A binder for this site has to cover a greasy stretch of helix while also accommodating the charged groups along its edge. The target is a bacterial response regulator receiver domain-containing protein, and its hydrophobic patch lies between a cluster of aspartates and a proline-containing loop. Every statement about binding here rests on computation, with structures and outcomes alike modelled rather than measured.

Target sequence: MHILFVDDLPDTRDVFRLAFGIQGHQTSLASNGREAVEAVREAAFDAIIIDVEMPEMNGFDAVTHIRGLEHGIKVPIIMFTAYGDNEAQEKSTAAGADLLLHKPILPQELLLRIEQLST

Starting design, a 78-residue minibinder: DPFQFEFDASPENVDASTELFLDALADYIDDGGDAQSAADSFFNFFYHLFALPSFPRLFKKNGRKIKRVIRKLERVTQ

Co-folded model of the target and the binder:
């Protein structure tokens, strides 16, 4: 798969890219919501994984924008957060994400969830 | 031989244990250690560290060592 992974922490991005690469997946990285929206504008991805807590454009706003793009209409989107609550779940669903997951999560578990959404 | 390290996540020891873990894992990889064992150990470390209140501080403090381990793992797994 070609996965877009969006997180504002550079080492977190590198860890998940490494983990996905070991399983034979290609990973594109974005460091914020604007970069994520631009990436989806330029290319189609098999899945998007996006952090909720990002400066400037948070993950909910990014998902809302992505769902307005040709390549973003149907793509599986998983959001993940350290501080999820009922409000986070409601915002995730309203923005158009398919799933909201709580940190910590192993990259292999995340891949399993992506595969389940993509079938 | 699989990589073995007893990580101590207690508040008193987590800083030292993080540094020792990263150094030992880098050495294990450099010494021709099992690539899958090294990768599994690193992801398990990341998973447990991620749950700690000290995670942002430890991650920033050790960023250079973490990046070095990531590069070594990429070389031996991809």
């Amino acid at each position: 798969m070609h996965i877009l992974f969006v997180d504002d922490l550079p080492d977190t991005r590198d860890v998940f890219r490494l983990a996905f690469g070991i399983q034979g997946h290609q990973t594109s990285l974005a460091s914020n919501g604007r970069e994520a929206v631009e990436a989806v504008r330029e290319a189609a991805f098999d899945a998007i994984i996006i952090d909720v807590e990002m400066p400037e454009m948070n993950g909910f706003d990014a998902v809302t924008h992505i769902r307005g793009l040709e390549h973003g209409i149907k793509v599986p989107i998983i959001m993940f957060t350290a501080y999820g609550d009922n409000e986070a779940q409601e915002k995730s669903t309203a923005a158009g994400a398919d799933l909201l997951l709580h940190k910590p999560i192993l990259p292999q578990e995340l891949l399993l969830r992506i595969e389940q959404l993509s079938t | 031989d699989p990589f073995q390290f007893e990580f101590d996540a207690s508040p008193e020891n987590v800083d030292a244990s993080t540094e020792l873990f990263l150094d030992a894992l880098a050495d294990y990889i450099d010494d021709g250690g099992d690539a899958q064992s090294a990768a599994d150990s690193f992801f398990n470390f990341f998973y447990h560290l991620f749950a700690l209140p000290s995670f942002p501080r430890l991650f920033k403090k050790n960023g250079r060592k973490i990046k070095r381990v990531i590069r070594k793992l990429e070389r031996v797994t991809q």

The binder meets the target with its second and third helices. From helix 2, Phe42, Phe43 and Phe46 cover the target's Val15, Phe16, Leu18, Ala19 and Ile22, while the binder's Tyr47 and Phe50 lie against the target loop from Lys103 to Leu106. Helix 3 follows the target helix from Asp11 to Ile22, with a salt bridge between binder Lys67 and target Asp11.

## Round 1: P56R

P56R, in helix 3, is predicted to boost binding. The proline has no lasting contact with the target, whereas the arginine forms a salt bridge with target Asp8 and rests against Leu9. Helix 2 gains contacts too: Phe46 with target Thr12, Phe50 with target Phe80, and Ala51 with target Pro104.

The new charge pair may help, but so may the removal of proline, which restricts the backbone and lacks an amide hydrogen. This round cannot separate the two effects. The edit is carried forward.

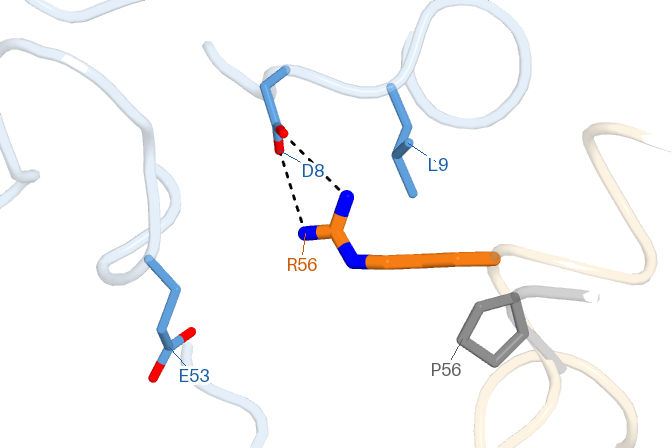
P56R is shown with the old side chain in gray, the new one in orange, and target Asp8, Leu9 and Glu53 in blue. Throughout, dashed lines are the polar contacts of just the one model drawn; a bond that most other predictions lack is treated as absent in the text.

## Round 2: F50R and K67I

Together, F50R in helix 2 and K67I in helix 3 are predicted to diminish binding sharply. In the best design so far, Phe50 touches target Phe80, Lys103 and Pro104, and Lys67 pairs with target Asp11. The variant cannot be placed reliably on the target, so its contacts are unknown. Arginine may sit poorly near the positive Lys103, and isoleucine cannot pair with an aspartate, but neither edit can be blamed alone. Both are dropped.

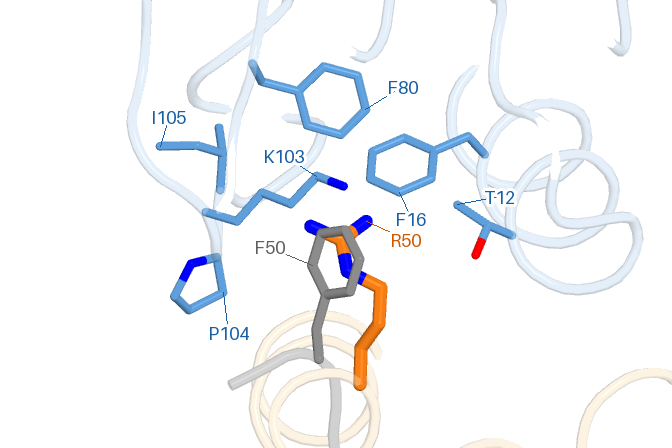
F50R is shown among target residues including Phe80, Lys103 and Pro104.

## Round 3: A39V

Predicted binding is about the same with A39V, in helix 2. Alanine only grazes target Ile22, and the larger valine settles against it. Elsewhere, binder Phe59 gains target Val15 while binder Phe46 loses target Thr12. The extra hydrophobic contact at this end of the patch seems to bring no net benefit, and Ala39 stays.

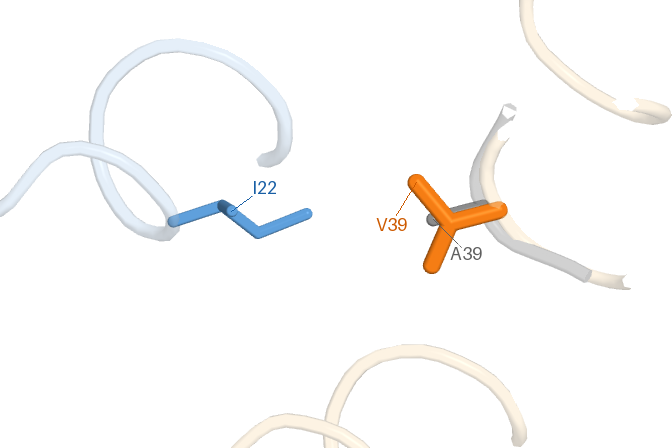
A39V appears beside target Ile22.

## Round 4: R56M

R56M, in helix 3, is predicted to diminish binding greatly. Methionine is long and flexible like arginine, but has no charge with which to keep the salt bridge to target Asp8. That loss may matter in this version of the binder, although the modelled complex is too uncertain to show the cause, or whether contact with target Leu9 survives. Arg56 is retained.

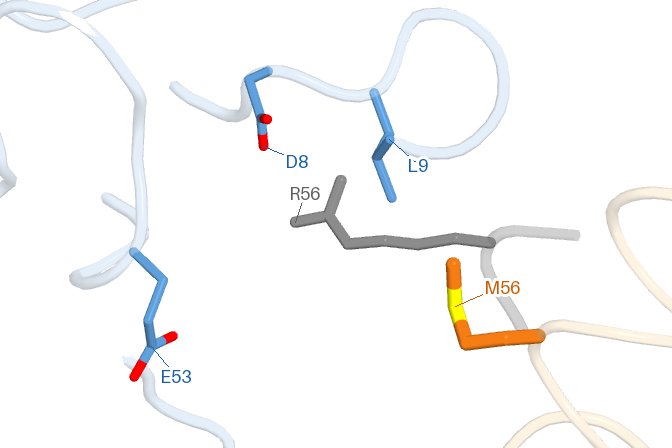
R56M is drawn with target Asp8, Leu9 and Glu53.

## Round 5: H48I and F50Q

A large boost in binding is predicted for H48I with F50Q, both in helix 2. Position 48 makes no stable contact with the target as either histidine or isoleucine. At position 50, glutamine gives up the ring's contacts with target Phe80 and Lys103, stays against Pro104, and adds a hydrogen bond to the backbone of Ile105. In helix 3, Phe59 picks up target Val15 and Lys67 fits more closely against target Asp11.

A loop can leave backbone groups free, and a neutral amide may suit them better than an aromatic ring does. That is a plausible source of the gain, but Ile48 could also act through the binder's own fold. The credit belongs to the pair, and both edits are carried forward.

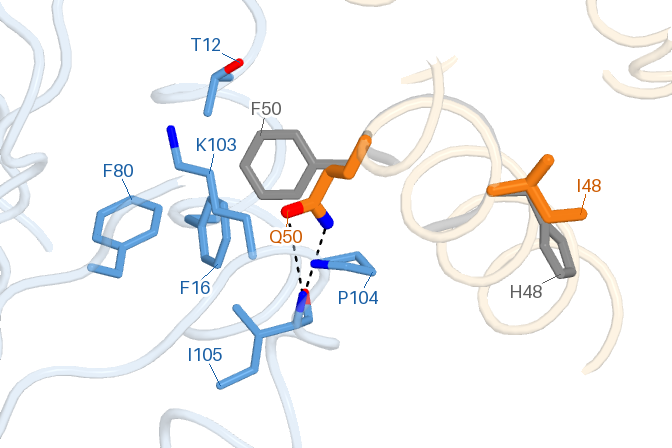
F50Q and H48I are shown with target residues including Phe80, Lys103, Pro104 and Ile105.

## Round 6: G63S

G63S, in helix 3, is predicted to boost binding. Glycine scarcely reaches target Asp11, while the serine hydroxyl forms a hydrogen bond with it. Binder Lys67 loses its close fit against that aspartate but keeps the salt bridge. A small donor suits a nearby carboxylate, and replacing flexible glycine may also steady the helix. Ser63 joins the best design so far.

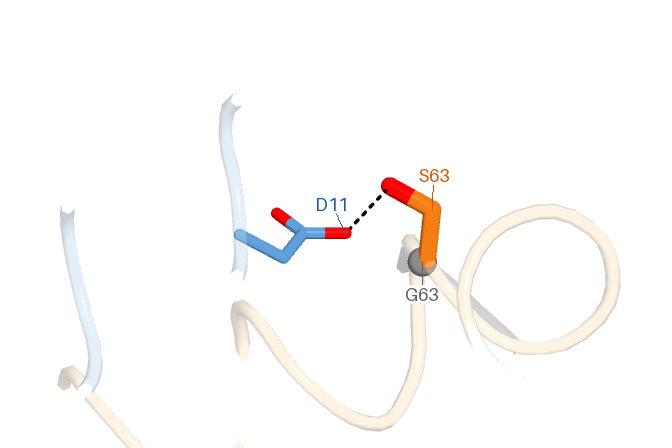
G63S appears next to target Asp11.

## Round 7: F43L

F43L, in helix 2, leaves predicted binding essentially unchanged. The phenylalanine spans target Val15, Leu18, Ala19, Ile22 and Pro107, and leucine retains only Ala19. The contacts do not explain why so much packing can go at so little cost. Phe43 remains.

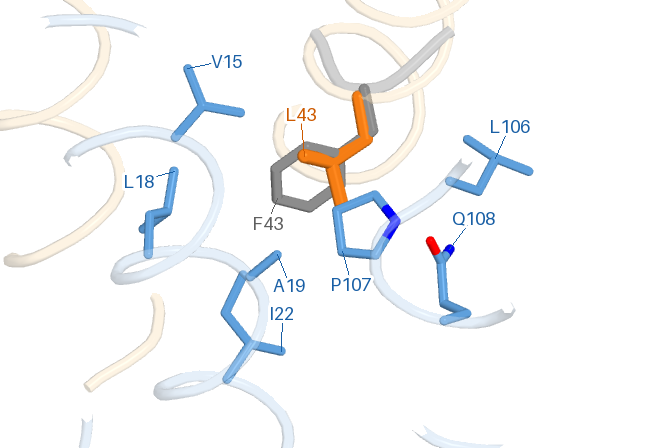
F43L is drawn with target residues including Val15, Leu18, Ala19, Ile22 and Pro107.

## Round 8: A51Y and K67V

Combining A51Y in helix 2 with K67V in helix 3 is predicted to diminish binding severely. Tyrosine touches target Pro104, as alanine does, so its bulk finds no new partner. Valine loses the salt bridge and only brushes target Asp11. Binder Gln50 also loses its hydrogen bond to target Ile105, perhaps because the neighboring tyrosine shifts the helix against the loop. Either edit or both could be responsible, and neither is kept.

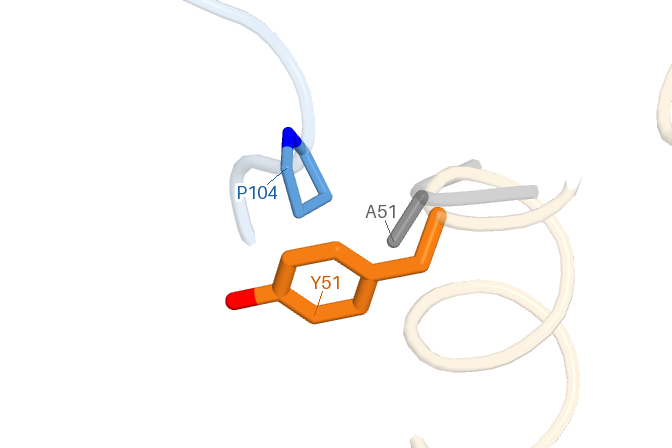
A51Y is shown beside target Pro104.

## Round 9: A39G and F59A

With A39G in helix 2 and F59A in helix 3, predicted binding holds about level. Glycine gives up a marginal contact with target Ile22. Phe59 lies against target Asp11 and Val15, whereas alanine just skims Asp11. Also lost are the contacts of binder Phe46 with target Phe16 and binder Glu74 with target Leu18, along with the hydrogen bond from binder Gln50.

These losses do not account for a level result, and they caution against treating that hydrogen bond as indispensable. The edits are not carried forward.

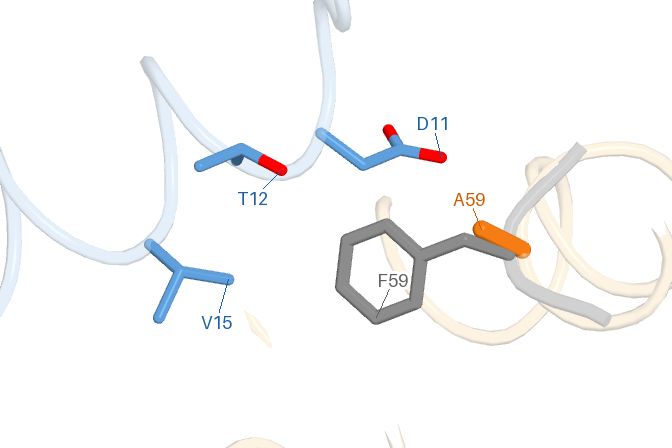
F59A appears with target Asp11, Thr12 and Val15.

## Round 10: R56E and S63E

Binding is predicted to diminish steeply when R56E and S63E are made together in helix 3. Glu56 still touches target Leu9 but cannot form the salt bridge with Asp8. Glu63 replaces a hydrogen bond with a negative charge close to target Asp11. Binder Lys67 loses its salt bridge too, and binder Phe55 parts from target Leu9. Repulsion from the target's acidic edge is the likely cause, though each edit's share is unknown. Both are discarded.

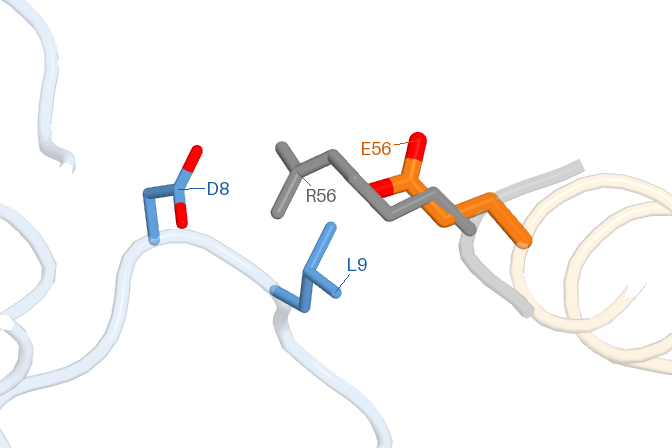
R56E is drawn with target Asp8 and Leu9.

## Round 11: F46W

On its own, F46W in helix 2 is predicted to diminish binding greatly. Phenylalanine fits against target Thr12, Val15 and Phe16, and tryptophan keeps Val15 and Phe16 but loses Thr12. The disturbance spreads: binder Gln50 loses its hydrogen bond, binder Ala51 leaves target Pro104, and binder Phe59 leaves target Val15. This pattern suggests a tight space in which the larger indole pushes neighboring parts of the interface apart. Phe46 stays.

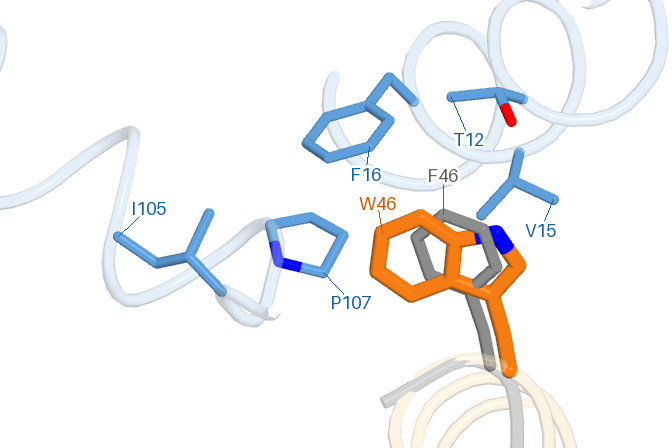
F46W is shown with target Thr12, Val15, Phe16, Ile105 and Pro107.

## Round 12: A39L

A39L, in helix 2, makes little difference to predicted binding. Leucine makes full contact with target Ile22, which alanine hardly reaches, but binder Phe43 loses that same residue and binder Phe42 loses target Leu18. As with valine, added bulk here appears to trade one contact for another. Alanine is kept.

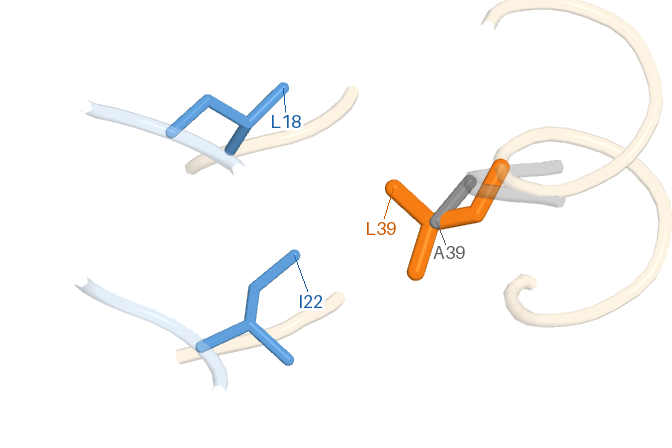
A39L appears beside target Leu18 and Ile22.

## Round 13: F43I and Q50N

The helix 2 pair F43I and Q50N is predicted to diminish binding by a wide margin. Ile43 holds on to target Ala19 and Pro107 but loses Val15, Leu18 and Ile22. Asn50, a methylene shorter than glutamine, touches target Pro104 without bonding to the Ile105 backbone. Binder Ala51, Phe59 and Glu74 lose target Pro104, Val15 and Leu18, respectively.

The tolerance for leucine at position 43 might point to asparagine as the cause. However, isoleucine branches closer to the backbone and fits a helix differently, so the question stays open. Neither edit is adopted.

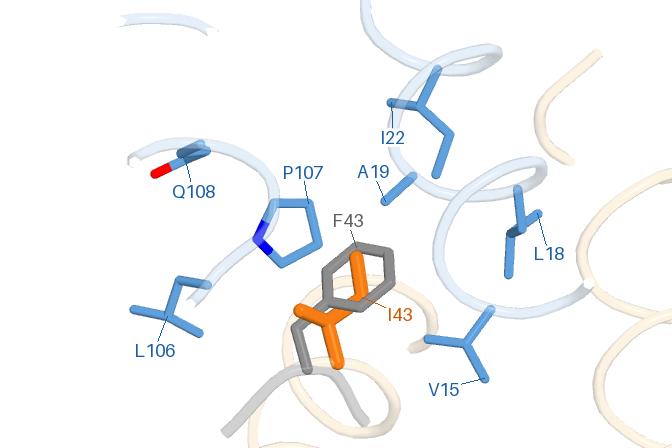
F43I is drawn among target residues including Val15, Leu18, Ala19, Ile22 and Pro107.

## Round 14: Y47A and S63T

Y47A in helix 2, made with S63T in helix 3, is predicted to diminish binding. Tyrosine lies across target Pro104, Ile105 and Leu106, while alanine makes only glancing contact with Pro104 and Leu106. Threonine preserves serine's hydrogen bond to target Asp11. Uncovering the hydrophobic loop is therefore the likelier explanation, although a cost from threonine's extra methyl group cannot be excluded. Tyr47 and Ser63 remain.

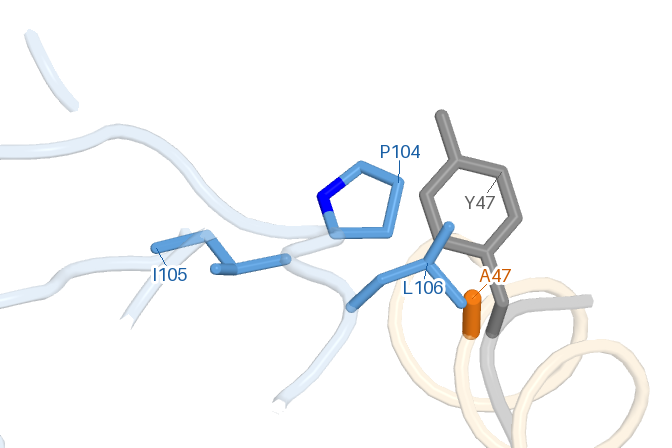
Y47A is shown with target Pro104, Ile105 and Leu106.

## Round 15: Q4S and K67R

No appreciable change in binding is predicted for Q4S with K67R. Position 4, in a loop near the binder's N-terminus, has no persistent target contact in either form. In helix 3, arginine keeps the positive charge but loses lysine's salt bridge, making only faint contact with target Asp11. The bridge itself thus seems dispensable, at least while a positive side chain remains nearby. The best design so far is unchanged.

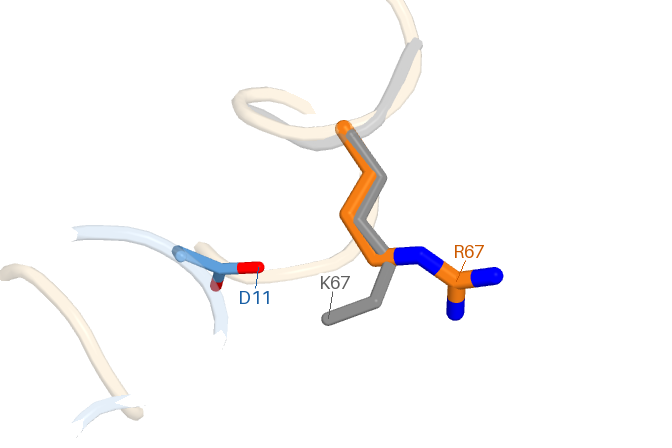
K67R appears with target Asp11.

## Round 16: R56I

Predicted binding stays about the same with R56I, in helix 3. Isoleucine loses the salt bridge to target Asp8 and only grazes Leu9. Binder Phe55 also loses target Leu9, and binder Phe59 loses target Val15.

The contacts do not explain why isoleucine is tolerated when methionine, also uncharged, fares so poorly in round 4. The binder has since acquired Ile48, Gln50 and Ser63, which may make it less reliant on this charge pair. Arg56 is kept.

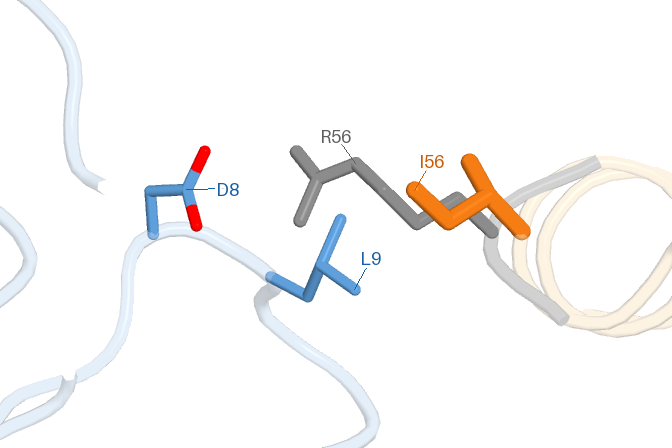
R56I is drawn beside target Asp8 and Leu9.

## The best design and what the target favors

The best design overall is the one from round 6. It carries H48I, F50Q, P56R and G63S, which together are predicted to boost binding greatly over the start, and its interface is modelled with confidence.

Final sequence: DPFQFEFDASPENVDASTELFLDALADYIDDGGDAQSAADSFFNFFYILQALPSFRRLFKKNSRKIKRVIRKLERVTQ

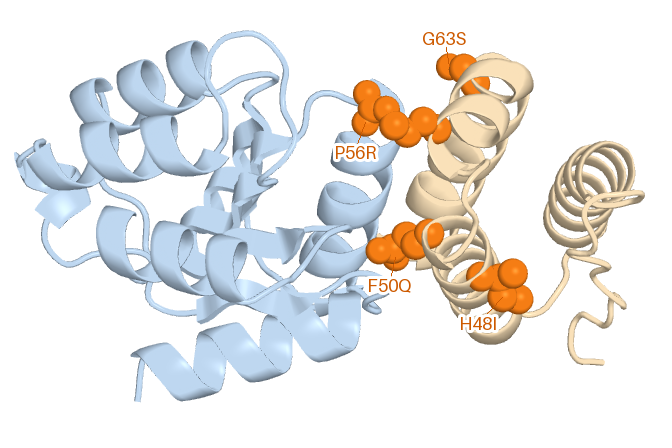
The whole final complex is shown with the target in pale blue, the binder in pale orange, and the side chains that differ from the start as orange spheres.

The predictions favor a hydrophobic center with carefully placed polar groups on either side. The binder's Phe42, Phe43 and Phe46 cover the target helix, supported by Ile70, Leu73 and Thr77 from helix 3. Position 46 gives the clearest warning about size, favoring phenylalanine strongly over tryptophan. There is more freedom elsewhere: position 43 accepts leucine, position 39 gains nothing from bulk, and alanine at 59 is tolerated alongside glycine at 39.

Against the target loop from Pro104 to Leu106, the favored binder has a broad ring at 47, a neutral amide long enough to reach the backbone at 50, and a small residue at 51. Gln50 is best kept with Ile48, since their predicted benefit is seen only together. Alanine at 47, arginine or asparagine at 50, and tyrosine at 51 all appear in poorer designs, though always with a second edit.

Along the target's Asp8 and Asp11, the predictions favor positive charges and hydrogen-bond donors on the binder: arginine at 56, a small hydroxyl at 63, and lysine or arginine at 67. Neither salt bridge looks individually essential in the final design, but both paired edits that make position 67 hydrophobic fare badly. Proline and methionine at 56 are best avoided, as is placing acidic side chains at 56 and 63, opposite the target's aspartates.